Student: The target is Stage V sporulation protein G from Methanobrevibacter sp., with this sequence: MKKPEKKTESVVKSIEVTRAKQFDNGGVVFDVVINDVTIYGCRVIEYKGGDFVSFPSRKGSDDKYYNHVYVKLTDEDSKEIISQVEKKLEE

The starting nanobody, numbered sequentially along its chain, is: QVQLVESGGGLVQPRGSLRLSCAASGFTGRPIKMSWYRQAPGKEREMVSTISTMSGITNYSDSVKGRFTISRDNAKNTVYLHMNSLKPEDTAVYYCNALFKGRRPWGQGTQVTVSS

Structure prediction before any mutation:
Amino acid sequence: MKKPEKKTESVVKSIEVTRAKQFDNGGVVFDVVINDVTIYGCRVIEYKGGDFVSFPSRKGSDDKYYNHVYVKLTDEDSKEIISQVEKKLEE
Amino acid sequence: QVQLVESGGGLVQPRGSLRLSCAASGFTGRPIKMSWYRQAPGKEREMVSTISTMSGITNYSDSVKGRFTISRDNAKNTVYLHMNSLKPEDTAVYYCNALFKGRRPWGQGTQVTVSS
């Protein structure tokens, strides 16, 4: 008997992109308020044909990336953030 | 240098179809949005359709909804406008536009003429 697929519940209650900018090299940076927490310096990353939210991170001496902050996003949360980024870039 | 080049225009009979292409070159990164506008003689340039490159969201003016479709090649900086059920009122120069780094460069345009 196949188990029902578990629905992932979002921890995100609110999303507000407050600033977005596209740099000369085409890179996109933005600031977002998630659940009343302001996160500066997020990026939109293109990977394998999709676009993803990347939270502020640093590259360690081992060439691995370490987040300064992380919020678990559902696909719908990510799409909402990216949609708001696009709208902010149009202003 | 950034360049947008439209192609695919021409003369077509009413109820005919055309596909316009807009090839983007010289961009140092992906445009945020690509759009089609048109300008008929004696009229202001008007939006026809837009596509957001990250979300894939599309928009259409009321005058073309259900007849025109915008699409983008995922691997290329190329956007298309598929025009069906063409009417004489669609006669115009069609321009491609992109949003990149807060700037909105334009193409030179391609003529579409719909005549009986």
């Amino acid at each position: 008997m196949k188990k029902p697929e578990k629905k992932t519940e979002s921890v995100v209650k609110s999303i507000e992109v407050t600033r977005a900018k596209q740099f000369d090299n085409g890179g996109v940076v933005f600031d977002v308020v998630i659940n009343d927490v302001t996160i500066y310096g997020c990026r939109v990353i293109e990977y394998k044909g999709g676009d993803f939210v990347s939270f502020p991170s640093r590259k360690g001496s081992d060439d691995k990336y370490y987040n300064h902050v992380y919020v678990k996003l559902t696909d719908e949360d990510s799409k909402e953030i990216i949609s708001q980024v696009e709208k902010k870039l149009e202003e | 240098q950034v360049q947008l080049v439209e192609s695919g225009g021409g003369l077509v009979q009413p109820r005919g179809s055309l596909r316009l292409s807009c090839a983007a070159s010289g961009f140092t990164g992906r445009p945020i949005k690509m759009s089609w506008y048109r300008q008929a003689p004696g009229k202001e340039r008007e939006m026809v359709s837009t596509i957001s490159t990250m979300s894939g969201i599309t928009n259409y003016s009321d005058s073309v909804k259900g007849r025109f479709t915008i699409s983008r090649d995922n691997a290329k900086n190329t956007v298309y406008l598929h025009m069906n059920s063409l009417k004489p009122e669609d006669t115009a120069v069609y321009y491609c536009n992109a949003l990149f780094k807060g700037r909105r460069p334009w193409g030179q345009g391609t003529q579409v003429t719909v005549s009986s």

Tutor: Every structure and every change in binding we discuss is a computed prediction, not a measurement.

Student: The first step changes the binder's arginine 30 to asparagine and phenylalanine 100 to tyrosine. What happens?

Tutor: Predicted affinity is far lower, and the variant cannot be placed reliably on the target. In the starting design, Arg30 in CDR1 forms salt bridges with the target's Glu46 and Asp51, while Phe100 in CDR3 rests against its Gln22. Short, neutral asparagine cannot make those bridges, though either substitution could be responsible.

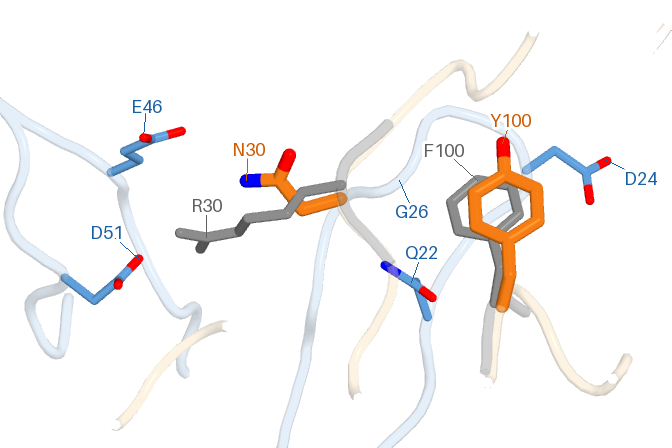
Arginine 30 to asparagine and phenylalanine 100 to tyrosine, overlaid on the earlier pose near target Gln22, Glu46 and Asp51, with old side chains gray, new ones orange and target residues blue. Dashes in these pictures mark polar contacts in a single prediction; the text counts only contacts that most of the models share.

Student: What about leucine 99 to arginine with phenylalanine 100 to leucine?

Tutor: That is a large predicted loss, again without a dependable pose. Leu99 in CDR3 lies against the target's Glu90, so arginine might seem a natural partner, but opposite charges need suitable geometry to pair. With the contact to target Gln22 altered too, the effects cannot be separated.

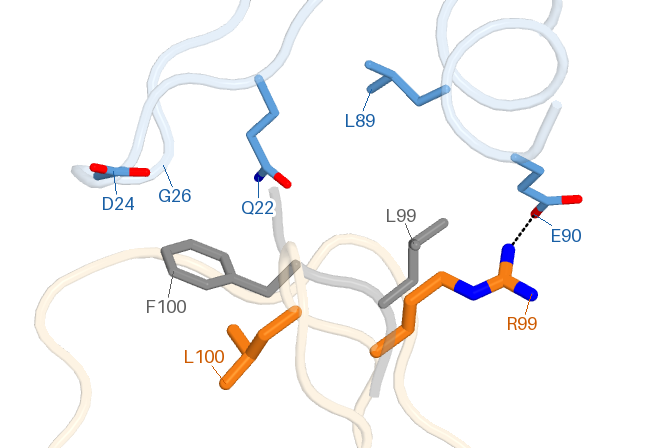
Leucine 99 to arginine and phenylalanine 100 to leucine, with target Gln22 and Glu90.

Student: And lysine 101 to valine?

Tutor: It is expected to hurt badly, and no convincing complex emerges. Lys101 in CDR3 lies along the target's Phe23 and Asp24, forms a salt bridge with Asp24 and hydrogen-bonds through its backbone to Gln22. Valine has neither the reach nor the charge, which probably explains the result.

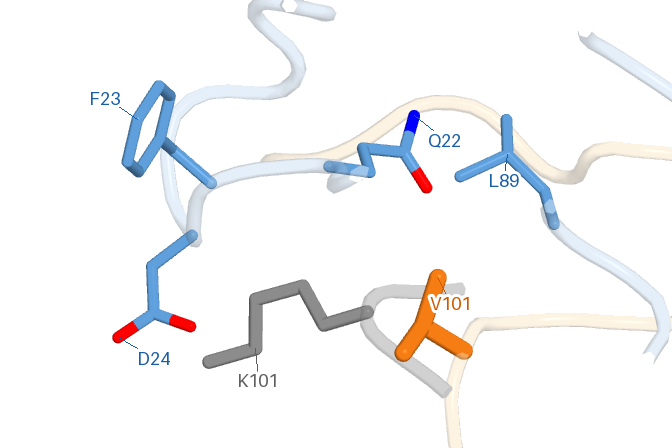
Lysine 101 to valine, with target Gln22, Phe23 and Asp24.

Student: How does phenylalanine 100 to proline fare?

Tutor: Predicted affinity is much lower, with the binder's placement uncertain. Besides removing the ring that touches the target's Gln22, proline restricts the backbone and lacks an amide hydrogen. It may distort CDR3 right beside the binder's Lys101.

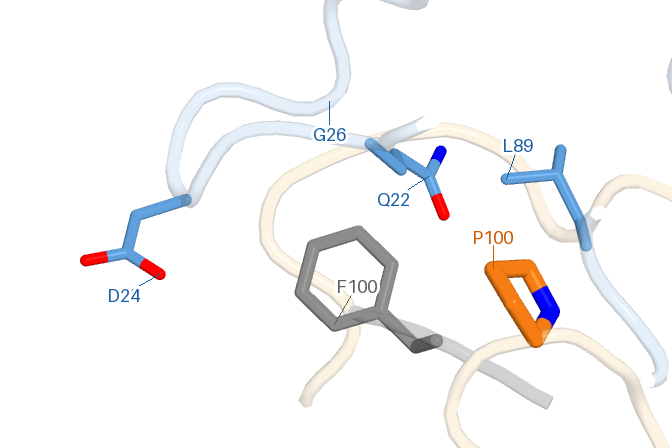
Phenylalanine 100 to proline, with target Gln22 and Asp24.

Student: In CDR2, what does methionine 54 to phenylalanine do?

Tutor: It gives a predicted loss. Met54 nestles among the target's Val44, Asp51, Ile82 and Glu86, and its backbone hydrogen-bonds to Glu86. Phenylalanine keeps Val44 and reaches Val28 but gives up the rest. A rigid ring seems to fit this partly hydrophobic site less well than a flexible chain.

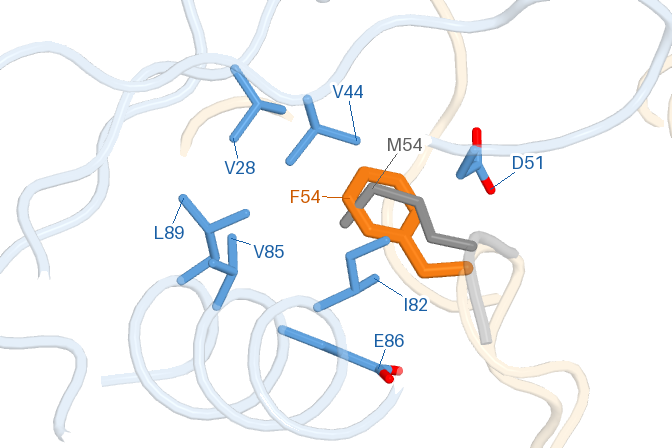
Methionine 54 to phenylalanine, with target Val28, Val44, Asp51, Ile82 and Glu86.

Student: What happens with phenylalanine 100 to valine?

Tutor: Predicted affinity is higher, and this variant replaces the starting design as the incumbent. The contacts do not explain why: valine only grazes the target's Gln22, and the binder's Lys101 loses its salt bridge to target Asp24. Perhaps a small, branched residue suits the loop's shape.

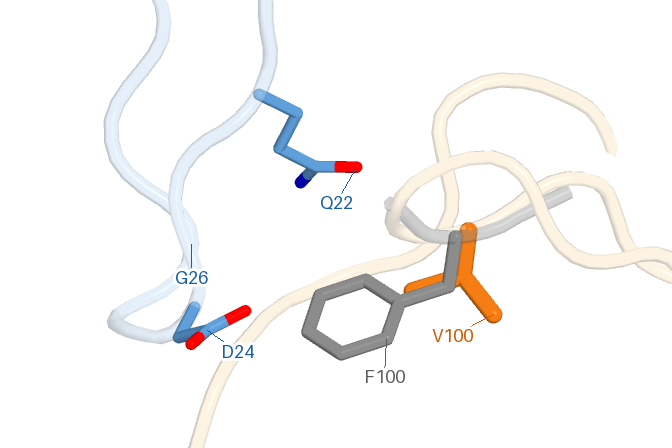
Phenylalanine 100 to valine, with target Gln22 and Asp24.

Student: On that background, how about serine 52 to glutamine with arginine 103 to glutamine?

Tutor: The pair is expected to help, so both join Val100 in the incumbent. Ser52 in CDR2 hardly reaches the target's Glu86, whereas the longer glutamine lies against it and hydrogen-bonds to Glu90. The binder's Ile57 also meets target Lys79, while its Lys101 stops leaning on Gln22. Position 103 in CDR3 has no lasting target contact either way. That makes Gln52 the more visible explanation, but neither substitution is tested alone.

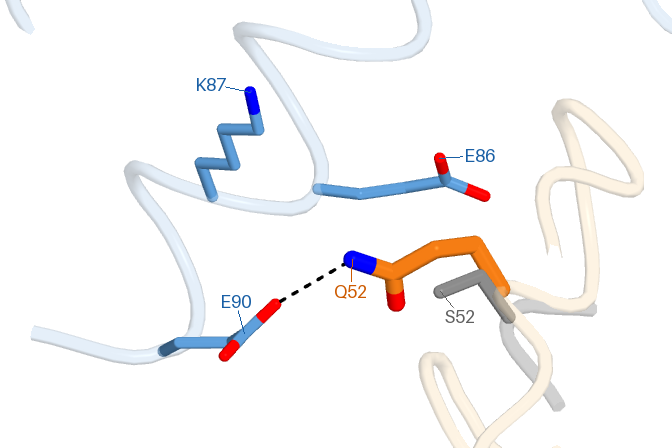
Serine 52 to glutamine, with target Glu86 and Glu90.

Student: Next is methionine 54 to lysine together with leucine 99 to lysine.

Tutor: The predicted loss is large, and there is no trustworthy pose. Both original side chains provide nonpolar packing, Met54 around the target's Val44 and Ile82, and Leu99 against its Glu90. Burying a charge at either place could be costly, even with acidic residues nearby.

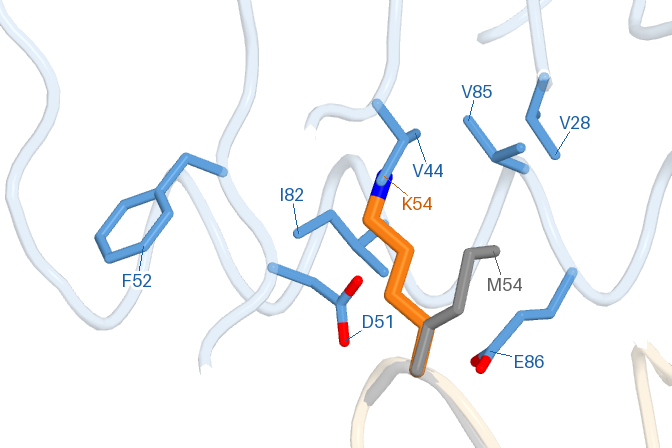
Methionine 54 to lysine, overlaid on the earlier pose among target Val44, Asp51, Ile82 and Glu86.

Student: And methionine 54 to arginine by itself?

Tutor: Predicted affinity is far lower. Arginine still touches the target's Asp51 and Glu86 and keeps the backbone hydrogen bond, but it forms no salt bridge and lacks methionine's earlier packing with Val44 and Ile82. Elsewhere the binder's Arg30 pairs with target Glu46 and its Ser55 touches Ile82, while its Lys101 loses the backbone bond to Gln22. I infer that this site prefers an uncharged side chain.

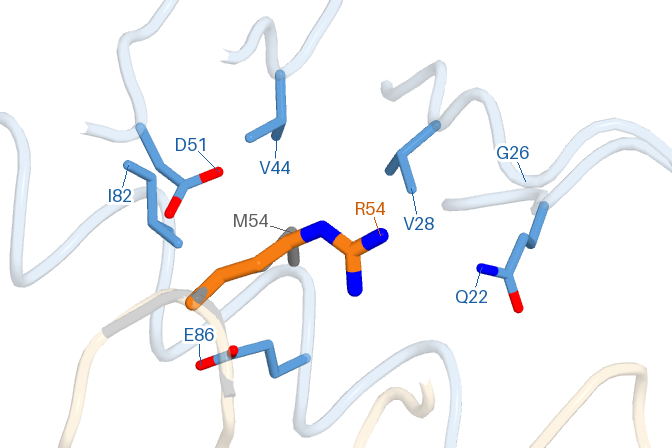
Methionine 54 to arginine, with target Val44, Asp51, Ile82 and Glu86.

Student: What comes of leucine 99 to valine?

Tutor: A predicted gain, and Val99 is carried into the incumbent. Like leucine, it sits against the target's Glu90, so the differences appear elsewhere. In CDR1, Thr28 now touches target Asp24, Gly29 makes a backbone-to-backbone hydrogen bond with it, and Ile32 shifts from target Gln22 and Glu86 to Glu90. The binder's Gln52 loses its hydrogen bond to Glu90. The smaller side chain may let CDR1 settle more closely.

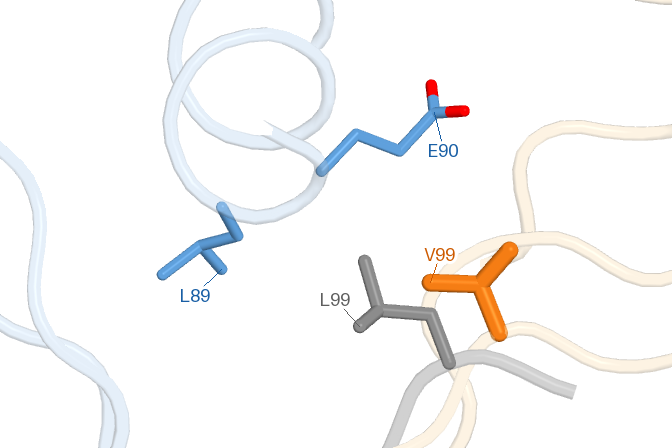
Leucine 99 to valine, with target Leu89 and Glu90.

Student: How does lysine 33 to arginine compare?

Tutor: Predicted affinity is about the same, so the incumbent keeps Lys33 in CDR1. Either residue forms a salt bridge with the target's Glu90. Arginine adds some packing there, while the binder's Ile32 moves from Glu90 to Glu86. The two positive side chains appear interchangeable.

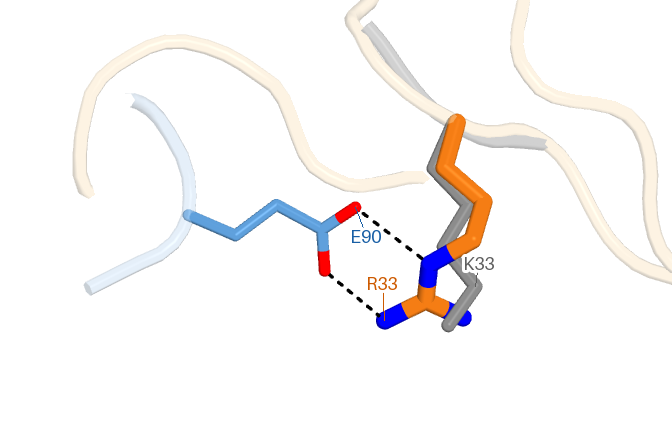
Lysine 33 to arginine, with target Glu90.

Student: What about threonine 53 to glutamate?

Tutor: That is expected to hurt. This CDR2 position hydrogen-bonds to the target's Glu86 through its backbone, and still does so. However, the binder's Thr28 and Gly29 lose hold of target Asp24, and its Ile32 trades Glu90 for Glu86. A negative charge near such an acidic surface may push the loops out of position.

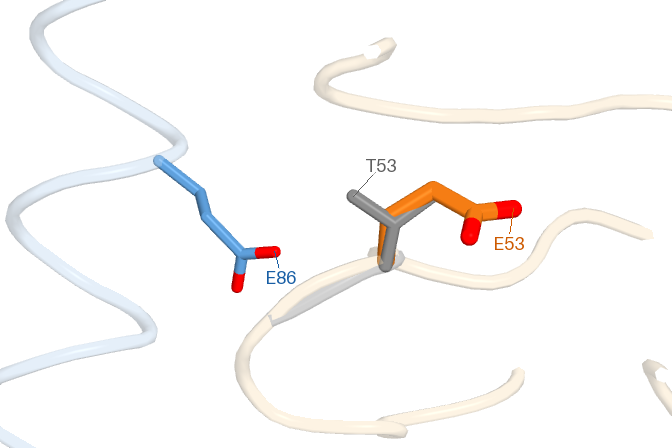
Threonine 53 to glutamate, with target Glu86.

Student: And serine 55 to glycine?

Tutor: Predicted affinity is much lower, with no credible placement on the target. Ser55 in CDR2 fits against the target's helix at Ile82 and Ser83, and hydrogen-bonds to Glu86 through both backbone and side chain. Glycine removes the hydroxyl and makes the loop more flexible, and both effects could matter.

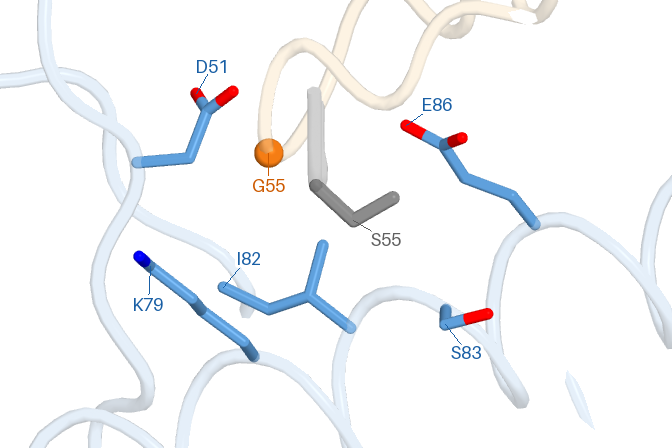
Serine 55 to glycine, with target Ile82, Ser83 and Glu86.

Student: What does isoleucine 57 to glutamate do?

Tutor: It brings a predicted loss. Ile57 in CDR2 rests on the target's Lys79, whereas glutamate hydrogen-bonds to Ser83 and forms a salt bridge with Lys87. The binder's Gln52 switches a hydrogen bond from target Ser83 to Glu90, its Gly29 loses the bond to Asp24, and its Ile32 leaves Glu90. The new salt bridge apparently cannot repay the lost packing and the disturbance to CDR1.

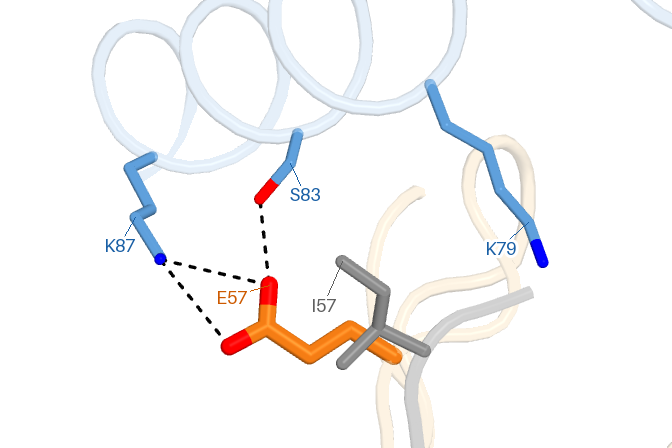
Isoleucine 57 to glutamate, with target Lys79, Ser83 and Lys87.

Student: Suppose serine 55 to glycine is combined with lysine 101 to leucine?

Tutor: The combination is expected to hurt severely, and its pose is unresolved. It removes the hydroxyl that bonds to the target's Glu86, along with Lys101's salt bridge to target Asp24, which is present again in the incumbent. Glycine alone already gives a large predicted loss, so this says little about leucine.

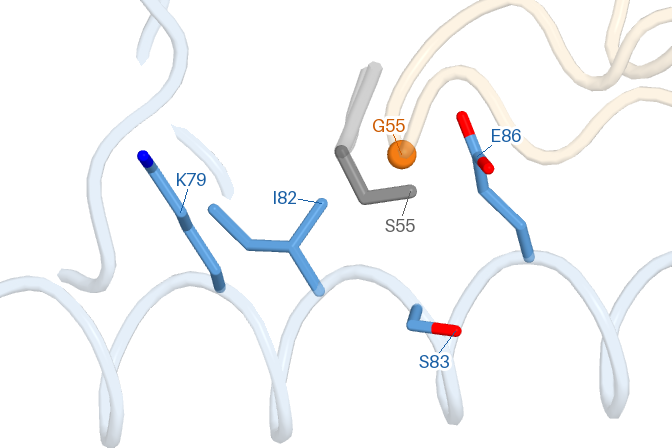
Serine 55 to glycine, with target Lys79, Ile82, Ser83 and Glu86.

Student: How does threonine 53 to leucine fare?

Tutor: There is essentially no predicted change, and the incumbent stands. The backbone hydrogen bond to the target's Glu86 persists, while the binder's Ile32 slides from target Glu90 to Glu86. A bond made by the backbone needs no particular side chain, which may explain the tolerance.

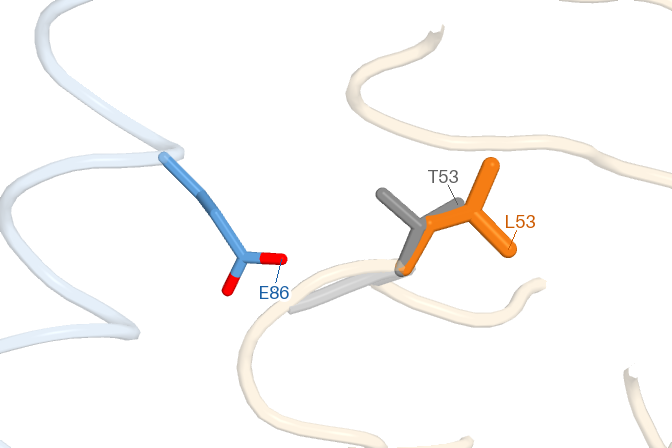
Threonine 53 to leucine, with target Glu86.

Student: And threonine 53 to methionine?

Tutor: Predicted affinity is again roughly level, so Thr53 stays. The bond to the target's Glu86 remains, the binder's Ile32 makes the same shift, and its Met54 picks up target Val28. Since two larger neutral residues are tolerated, glutamate's predicted loss probably reflects charge more than size.

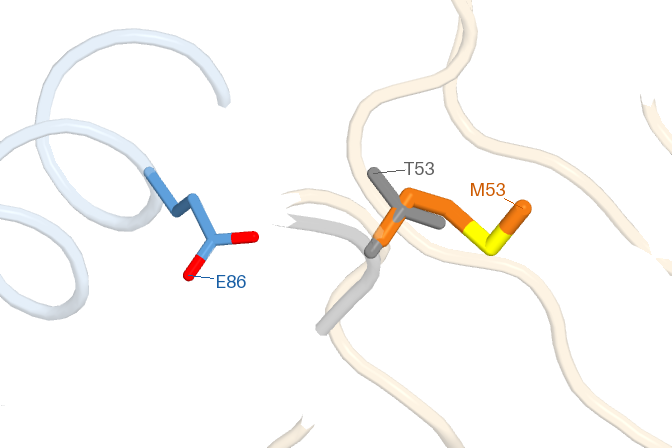
Threonine 53 to methionine, with target Glu86.

Student: What happens with arginine 30 to tyrosine?

Tutor: That is a large predicted loss. Tyrosine keeps the backbone hydrogen bond to the target's Gln22, but the salt bridge with Asp51 becomes a plain hydrogen bond, and the binder's Gly29 lets go of target Asp24. Its framework Lys76 pairs with Asp51 instead and its Met54 touches target Val44, without making up the difference. This suggests the positive charge is needed at position 30 itself, which also fits the earlier asparagine variant.

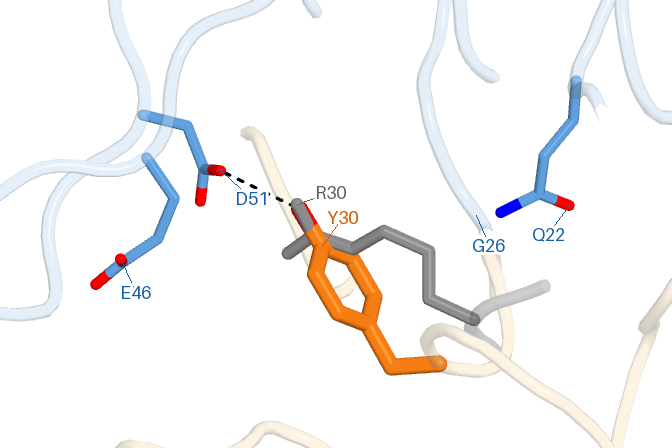
Arginine 30 to tyrosine, with target Gln22, Glu46 and Asp51.

Student: Which design comes out best overall?

Tutor: The incumbent with serine 52 to glutamine, leucine 99 to valine, phenylalanine 100 to valine and arginine 103 to glutamine. Its predicted affinity is far higher than the starting design's, and its interface is modelled with confidence.

Its sequence is: QVQLVESGGGLVQPRGSLRLSCAASGFTGRPIKMSWYRQAPGKEREMVSTIQTMSGITNYSDSVKGRFTISRDNAKNTVYLHMNSLKPEDTAVYYCNAVVKGQRPWGQGTQVTVSS

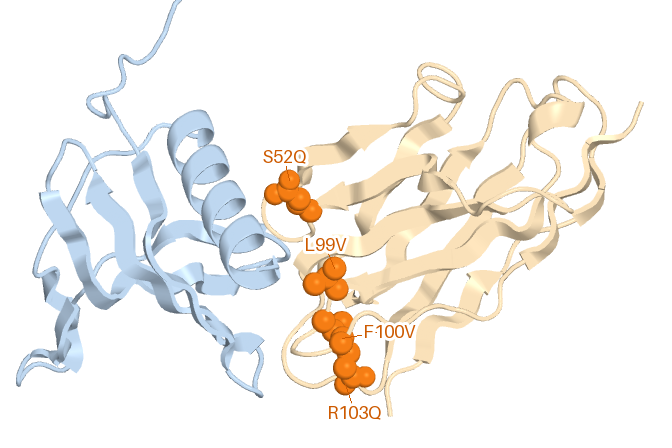
The whole final complex, with the target pale blue, the binder pale orange and the side chains that differ from the start as orange spheres.

Student: So what does this target want from a binder?

Tutor: The predictions favor positive side chains placed precisely against its acidic residues: the binder's Arg30 at Asp51, lysine or arginine 33 at Glu90, and Lys101 at Asp24, which the binder's Thr28 and Gly29 also hold.

Along the target's helix, they favor a CDR2 that surrounds Glu86 with hydrogen bonds, from the backbone of positions 53 to 55 and from the Ser55 hydroxyl. Gln52 contributes contacts there too, though its benefit is never isolated. Position 54 suits flexible, uncharged methionine, and Ile57 supplies nonpolar packing against target Lys79. In CDR3, compact valines are preferred at 99 and 100.

They disfavor neutral replacements at binder positions 30 and 101, a ring or positive charge at 54, glycine at 55, proline at 100, and glutamate at 53 or 57. Even on this acidic surface, extra positive charge is not expected to help where it displaces good packing.